# Shaping a helical minibinder to a cupin domain protein

A protein surface made largely of loops poses an awkward chemical problem. Nonpolar side chains lie among charged groups and exposed backbone, and a partner must cover the former without stranding the latter away from water. Such a site, on a cupin domain-containing protein from Flavobacteriaceae, was the target of a 71-residue minibinder. All structures and outcomes described here were computed predictions, not experimental measurements.

Target sequence: MKHSTILFVIVLFIAFNSTAQAQKKSTMAKMPSTKIISAVDVEEEIDGQSARVSTVEVTLQPKAESMPHRHPGPVYGYVLEGTYEFKVEGQPLRTLHPGDTFYEPLMALHEVGTNPSSNSITRVLAIVTHPRSAKNLVILEKAMEMAE

Starting binder sequence: NDLTEEELQRNLEIQQFKMFMFKLYYKGKEEGKSKETIFKEIEDLLKEPLLEVMSEKEVEKLFKKFRKKVN

Modelled complex:
Amino acid sequence: MKHSTILFVIVLFIAFNSTAQAQKKSTMAKMPSTKIISAVDVEEEIDGQSARVSTVEVTLQPKAESMPHRHPGPVYGYVLEGTYEFKVEGQPLRTLHPGDTFYEPLMALHEVGTNPSSNSITRVLAIVTHPRSAKNLVILEKAMEMAE
Amino acid sequence: NDLTEEELQRNLEIQQFKMFMFKLYYKGKEEGKSKETIFKEIEDLLKEPLLEVMSEKEVEKLFKKFRKKVN
């Protein structure tokens, strides 16, 4: 194999591996990013239990979406940035913009939570009022439960 | 025992990761991929240090449980 052919093969290999890494990073970026920015124990009760209000910032990269899930308390949401496609059982599908709010009843199925943009992020606040005893702010559908 | 904010955050990230594995699995099925191909693709993604609160060993453990669930 001549030196020019060897160099050409090396360049193609590097370019191929760089593209593969970019694709993996793009795929993992489609997982929603969630950060609890405050959790406050409050004097009131929810669902007959001592309550906590947890404020969660959700960041959705382009085309990121959640799977259907539930929350252990009512959620009051606010769109900070970008476009948010939202559906909870009992309510119509909505396309939300910055300044729009949304509501999820206690244990209602959150069916759609999607950033439909191909090039912009979406950020929302989800404010959950839940029992202090709750172990998970997101509750999976039975089909997604895994053995402990 | 009530969880700390850090423990709640950890559980939240674990639940997000579980949901994400199911999403990749169902998307792969819609595209006509075999289970073996889907598991390989997910396993390759998990070689990236993408989760801040879980070790690689914990991620492997969750992935083994996931394979058992969907098999």

The binder's first helix ran across the target's Thr34, Ile36, Met67 and Val138 to Leu140. Its second helix lay near target Met28, and its third near target Met146. Each variant was built on the best design so far, called the incumbent, and compared with it.

## p.Lys18Arg + p.Leu45Trp

Binder Lys18, in helix 1, rested against target Leu140 and Met146, while Leu45, in helix 2, contacted target Lys24, Thr27 and Met28. The variant was predicted to bind about as well as the starting design, which remained the incumbent. Arg18 formed a salt bridge with target Glu145, and Trp45 lay on target Met31. Both had given up the original contacts, so gains and losses may have cancelled.

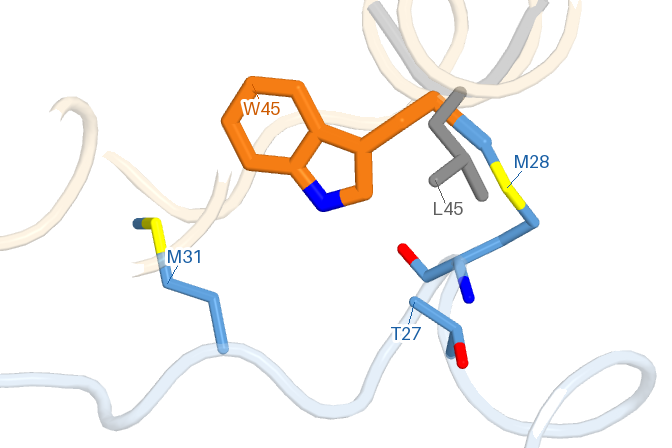
The p.Leu45Trp replacement near target Thr27, Met28 and Met31, with the old binder laid onto the new pose, the old side chain gray, the new one orange and target residues blue. The close-ups each come from a single predicted structure, whose polar contacts are dashed; some don't hold up in repeat predictions, and the text doesn't count them.

## p.Lys23Arg + p.Leu50Tyr

In helix 1, Lys23 contacted target Glu65 and Met67 and hydrogen-bonded to the Glu65 backbone. Leu50, in helix 2, touched target Met28. Predicted binding moved in neither direction, and the pair was dropped. Arg23 made a salt bridge with Glu65, and Tyr50 reached target Met31 and the Ala29 backbone. Binder Phe20, however, lost target Thr27 and Met28, possibly offsetting these additions.

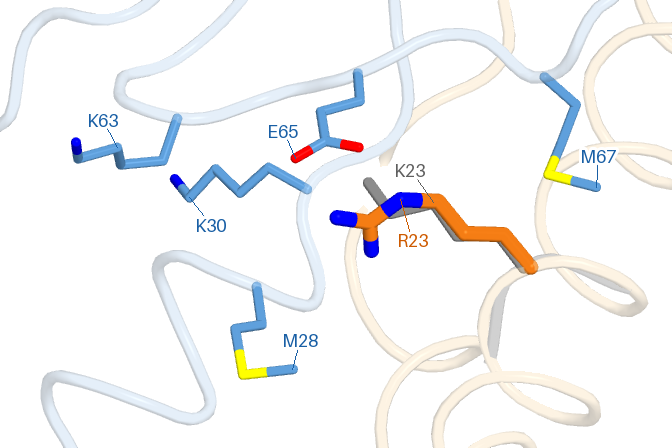
The p.Lys23Arg replacement with target Met28, Lys30, Lys63, Glu65 and Met67.

## p.Lys18Leu + p.Leu50Thr

These replacements removed the lysine beside target Leu140 and Met146 and the leucine on target Met28. Computed binding came out about equal to the incumbent's, so neither was kept. Leu18 only grazed Leu140, and Thr50 met target Lys25. Binder Phe22 gained contact with Leu140, perhaps compensating for the shorter side chain at position 18.

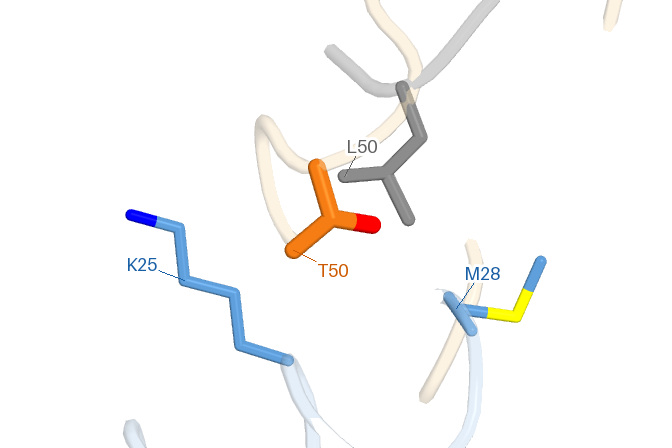
The p.Leu50Thr replacement with target Lys25 and Met28.

## p.Leu12Pro

Leu12 projected from helix 1 onto target Thr34, Ile36 and Val138. The replacement was predicted to be severely detrimental and was discarded. No reliable bound arrangement emerged, so new contacts could not be assigned. Proline lacks the amide hydrogen that a helix needs for its backbone hydrogen bonds, and it probably distorted this one while also removing a well-placed nonpolar group.

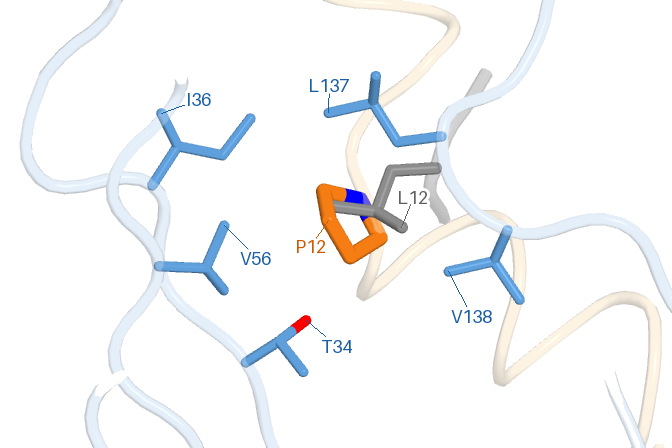
The p.Leu12Pro replacement with target Thr34, Ile36, Val56, Leu137 and Val138.

## p.Glu5Phe + p.Leu50Met

Glu5, at the start of helix 1, lay against target Ile36 and Ala39, and Leu50 against target Met28. The variant was expected to bind about equally well and was set aside. Phe5 spread over target Ile36, Ile37 and Ser38, while Met50 preserved the Met28 contact. An aromatic ring on this strand offered no evident advantage.

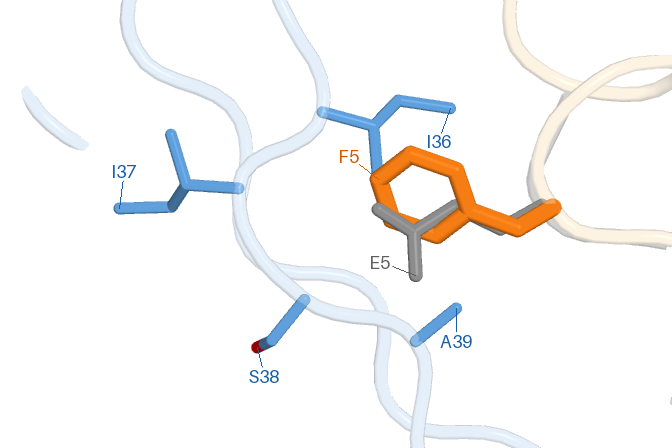
The p.Glu5Phe replacement with target Ile36, Ile37, Ser38 and Ala39.

## p.Glu5Arg

This replacement reversed the charge beside target Ile36 and Ala39. Modelled binding showed no clear shift, and Glu5 stayed. Arg5 retained both contacts and added target Ile37, hydrogen-bonding to its backbone. Neither charge appeared to be preferred, as might be expected at a partly solvated edge.

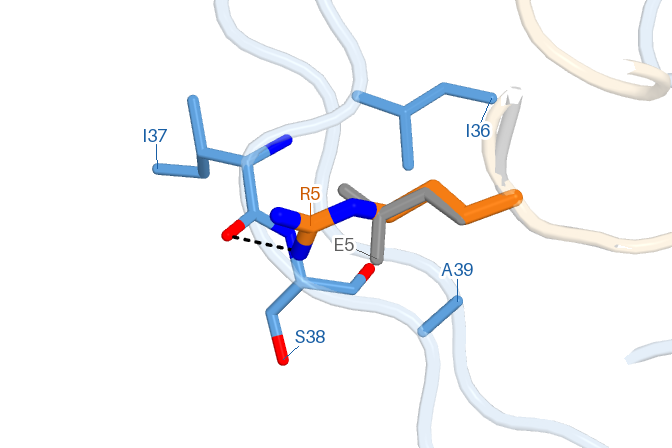
The p.Glu5Arg replacement with target Ile36, Ile37, Ser38 and Ala39.

## p.Gln9Asn + p.Met19Leu

In helix 1, Gln9 hydrogen-bonded to the backbone of target Thr34 and Ile36, while Met19 contacted target Met67, His69, Val138 and Leu140. Predicted binding was roughly level with the incumbent, which was retained. The shorter Asn9 kept only the bond to Ile36, and Leu19 kept every partner except Val138. Each apparently preserved enough of the original chemistry.

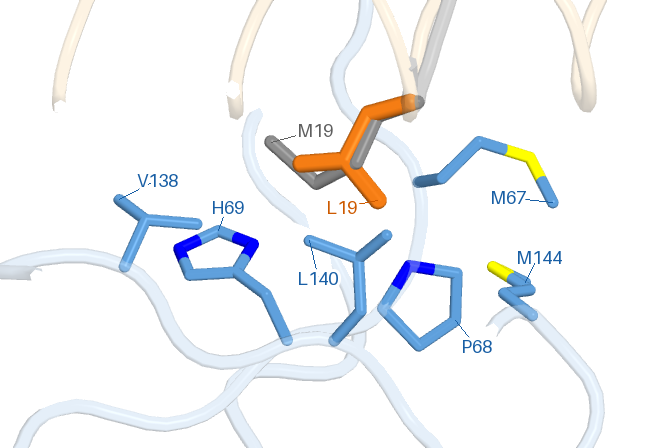
The p.Met19Leu replacement with target Met67, Pro68, His69, Val138, Leu140 and Met144.

## p.Leu24Arg + p.Asp44Ala

Leu24, in helix 1, only brushed target Thr27, and Asp44, in helix 2, was similarly close to missing target Lys24. The pair was neutral for computed binding and was not adopted. Arg24 reached target Ala29, whereas Ala44 made no lasting contact. The original side chains had probably contributed little.

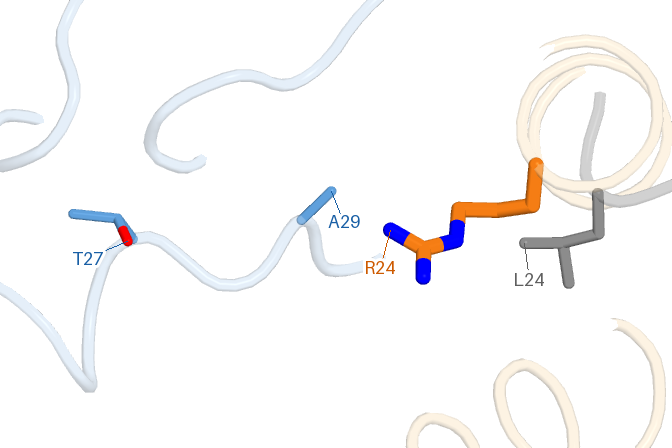
The p.Leu24Arg replacement with target Thr27 and Ala29.

## p.Glu5Leu

Here an aliphatic side chain replaced the glutamate on target Ile36 and Ala39. The variant was predicted to bind much like the incumbent and went no further. Leu5 touched target Ile36 and Ser38, but the position was perhaps too exposed for added hydrophobicity to matter.

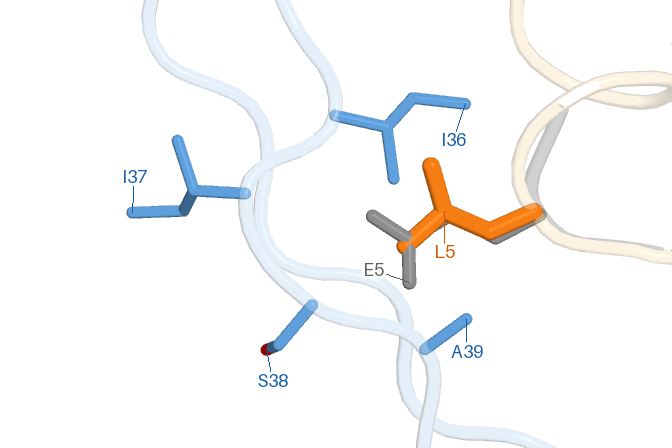
The p.Glu5Leu replacement with target Ile36, Ile37, Ser38 and Ala39.

## p.Leu3Thr + p.Glu5Gln

Leu3, in the binder's N-terminal loop, touched target Lys135 and bonded through its backbone to target Arg52. Glu5 lay on target Ile36 and Ala39. Predicted binding neither rose nor fell appreciably, leaving the incumbent in place. Thr3 added hydrogen bonds to the backbone of target Arg132, Ser133 and Ala134, while Gln5 kept only Ile36. Binder Asn1 lost its bond to Lys135. New hydrogen bonds often merely replace those to water, which may explain the small return.

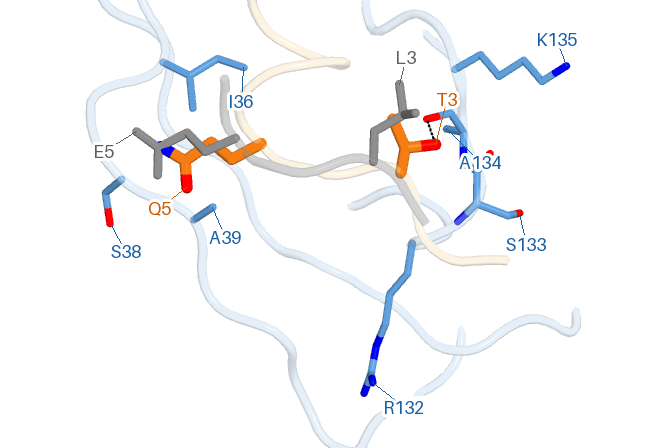
The p.Leu3Thr + p.Glu5Gln replacements with target Ile36, Ser38, Ala39 and Arg132 to Lys135.

## p.Leu51Ala

Leu51, in helix 2, made only glancing contact with target Met31. With alanine, modelled binding came out about the same, and the leucine was kept. Ala51 had no persistent target partner, suggesting that the lost contact was dispensable.

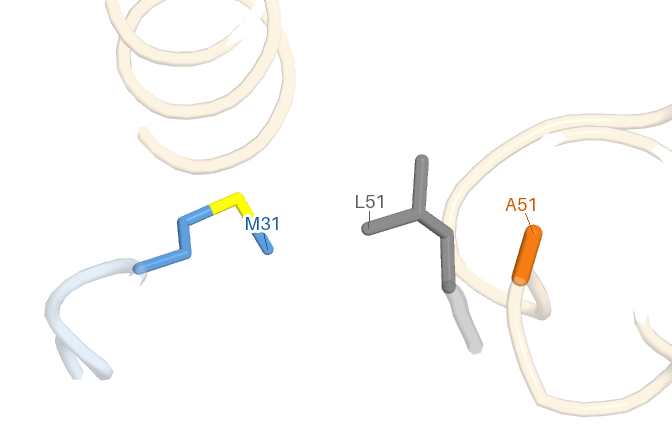
The p.Leu51Ala replacement with target Met31.

## p.Met19Val

This replacement shortened the methionine lying among target Met67, His69, Val138 and Leu140. It was strongly detrimental to predicted binding and was rejected. Val19 reached only Met67 and Leu140, and binder Gln16 and Phe20 also lost contacts. Since leucine had been tolerated without Val138, the likelier causes were the failure to reach His69 and valine's beta-branching, which suits helices poorly.

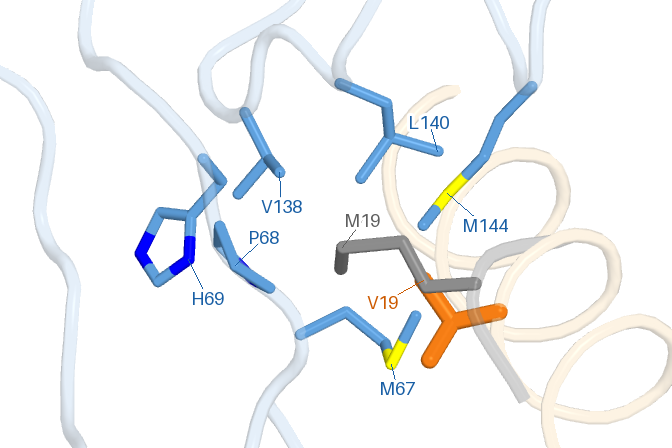
The p.Met19Val replacement with target Met67, Pro68, His69, Val138, Leu140 and Met144.

## p.Lys65Tyr

Binder Lys65, in helix 3, contacted target Met146 and Glu148 and hydrogen-bonded to the Ala147 backbone. The variant was predicted to bind better and became the incumbent. Yet Tyr65 only skimmed target Glu145. Elsewhere, binder Glu5, Leu12 and Phe22 gained target Ser38, Val56 and Leu140, respectively, while other contacts disappeared. The tyrosine's own contacts did not explain the gain, though a small resettling of the interface might have.

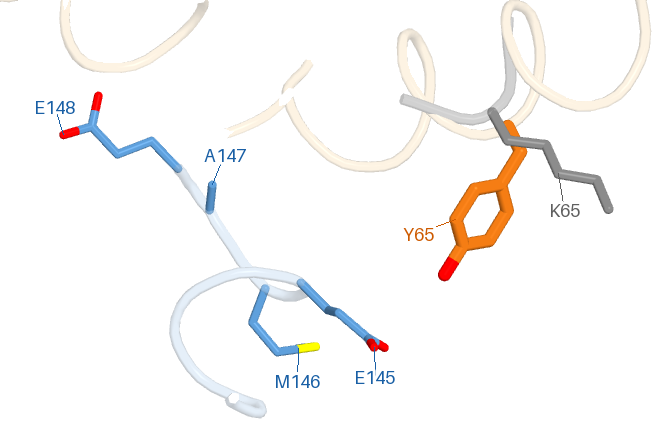
The p.Lys65Tyr replacement with target Glu145, Met146, Ala147 and Glu148.

## p.Glu5Thr

In the Tyr65 incumbent, Glu5 touched target Ile36, Ser38 and Ala39. Computed binding showed no clear movement, and the replacement was dropped. Thr5 retained only Ile36, implying that the other contacts counted for little.

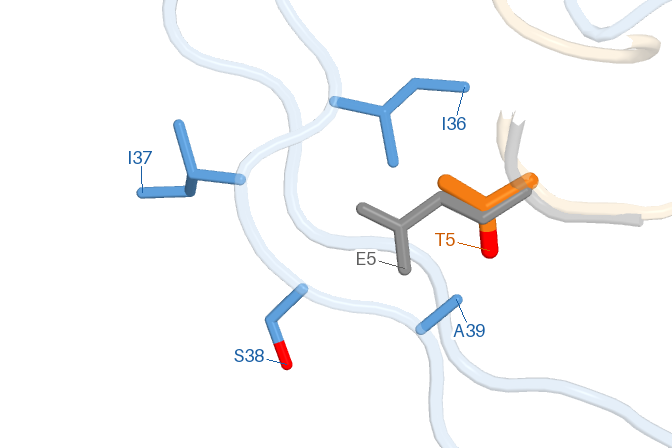
The p.Glu5Thr replacement with target Ile36, Ile37, Ser38 and Ala39.

## p.Asn1Tyr

The binder's first residue hydrogen-bonded through its backbone to target Lys135. With tyrosine, predicted binding about matched the incumbent's, and Asn1 remained. Tyr1 made the same bond, which did not involve its side chain.

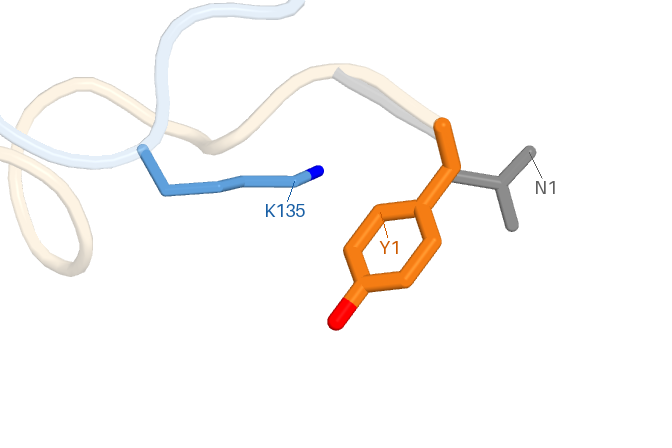
The p.Asn1Tyr replacement with target Lys135.

## p.Glu5Asn + p.Lys69Met

Glu5 contacted target Ile36, Ser38 and Ala39, while Lys69, in helix 3, now lay only loosely against target Glu145, Met146 and Ala147. The pair was neutral for modelled binding and was not carried forward. Asn5 largely withdrew from the strand, and Met69 settled on target Ala143, Met144 and Met146. Binder Phe22 and Tyr26 lost contacts nearby, so the methionine may simply have redistributed the packing.

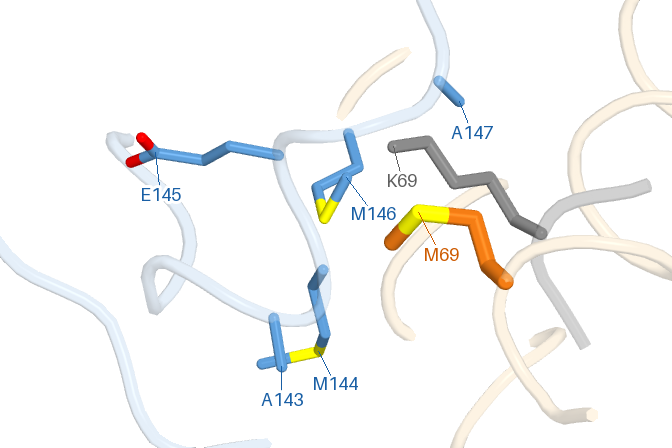
The p.Lys69Met replacement with target Ala143 to Ala147.

## p.Lys47Phe + p.Tyr65Leu

Lys47, in helix 2, had no regular target partner, and Tyr65 had just a marginal contact with target Glu145. The variant was expected to bind better than the incumbent and succeeded it. Leu65 lay against target Met146 and Ala147, and binder Lys18 and Phe22 also gained Met146. Phe47 stayed clear of the target. A nonpolar cluster around Met146 was a plausible cause, but neither replacement was tested alone, and Phe47 could have acted through the binder's fold.

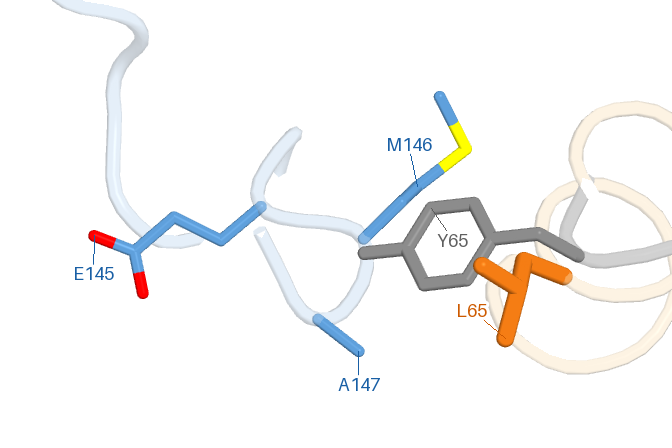
The p.Tyr65Leu replacement with target Glu145, Met146 and Ala147.

## p.Asn1Glu

This replacement put an acidic side chain on the residue whose backbone bonded to target Lys135. Predicted binding was essentially unchanged, and the incumbent stood. Glu1 kept the backbone bond but formed no salt bridge with the lysine, again suggesting that this side chain mattered little.

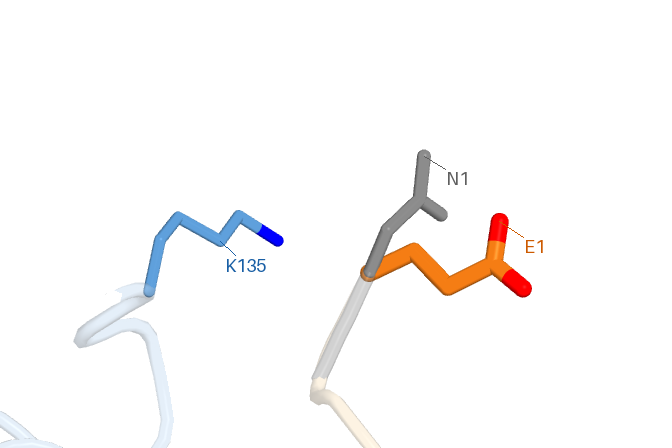
The p.Asn1Glu replacement with target Lys135.

## The resulting design

The best design differed from the start by p.Lys47Phe + p.Lys65Leu. It was predicted to bind far better, with a confidently modelled interface.

Final binder sequence: NDLTEEELQRNLEIQQFKMFMFKLYYKGKEEGKSKETIFKEIEDLLFEPLLEVMSEKEVEKLFKLFRKKVN

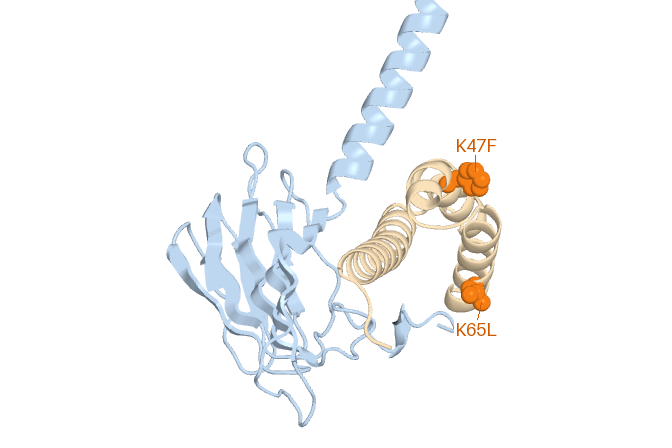
The whole final complex, with the target pale blue, the binder pale orange and the side chains of p.Lys47Phe + p.Lys65Leu as orange spheres.

## What the target asked of a binder

The predictions favored an intact first helix with nonpolar side chains of sufficient reach: Leu12 on target Thr34, Ile36 and Val138, and methionine or leucine at position 19 against target Met67, His69 and Leu140. Proline at 12 and valine at 19 were the replacements to avoid. Binder Gln9, Asn11 and Gln15 supplied amide hydrogen bonds to the target backbone, and Phe20 covered target Met31, although of these only Gln9 was varied.

At position 65, the predictions favored tyrosine over lysine, and leucine with Phe47 over tyrosine with Lys47. In the final model, binder Phe22, Leu62, Leu65 and Phe66 gathered around target Met146, suggesting a preference for uncharged, hydrophobic groups there. Positions 1, 5 and 50 accepted varied chemistry, and extra salt bridges or hydrogen bonds at the margins brought no predicted gain in the variants that formed them.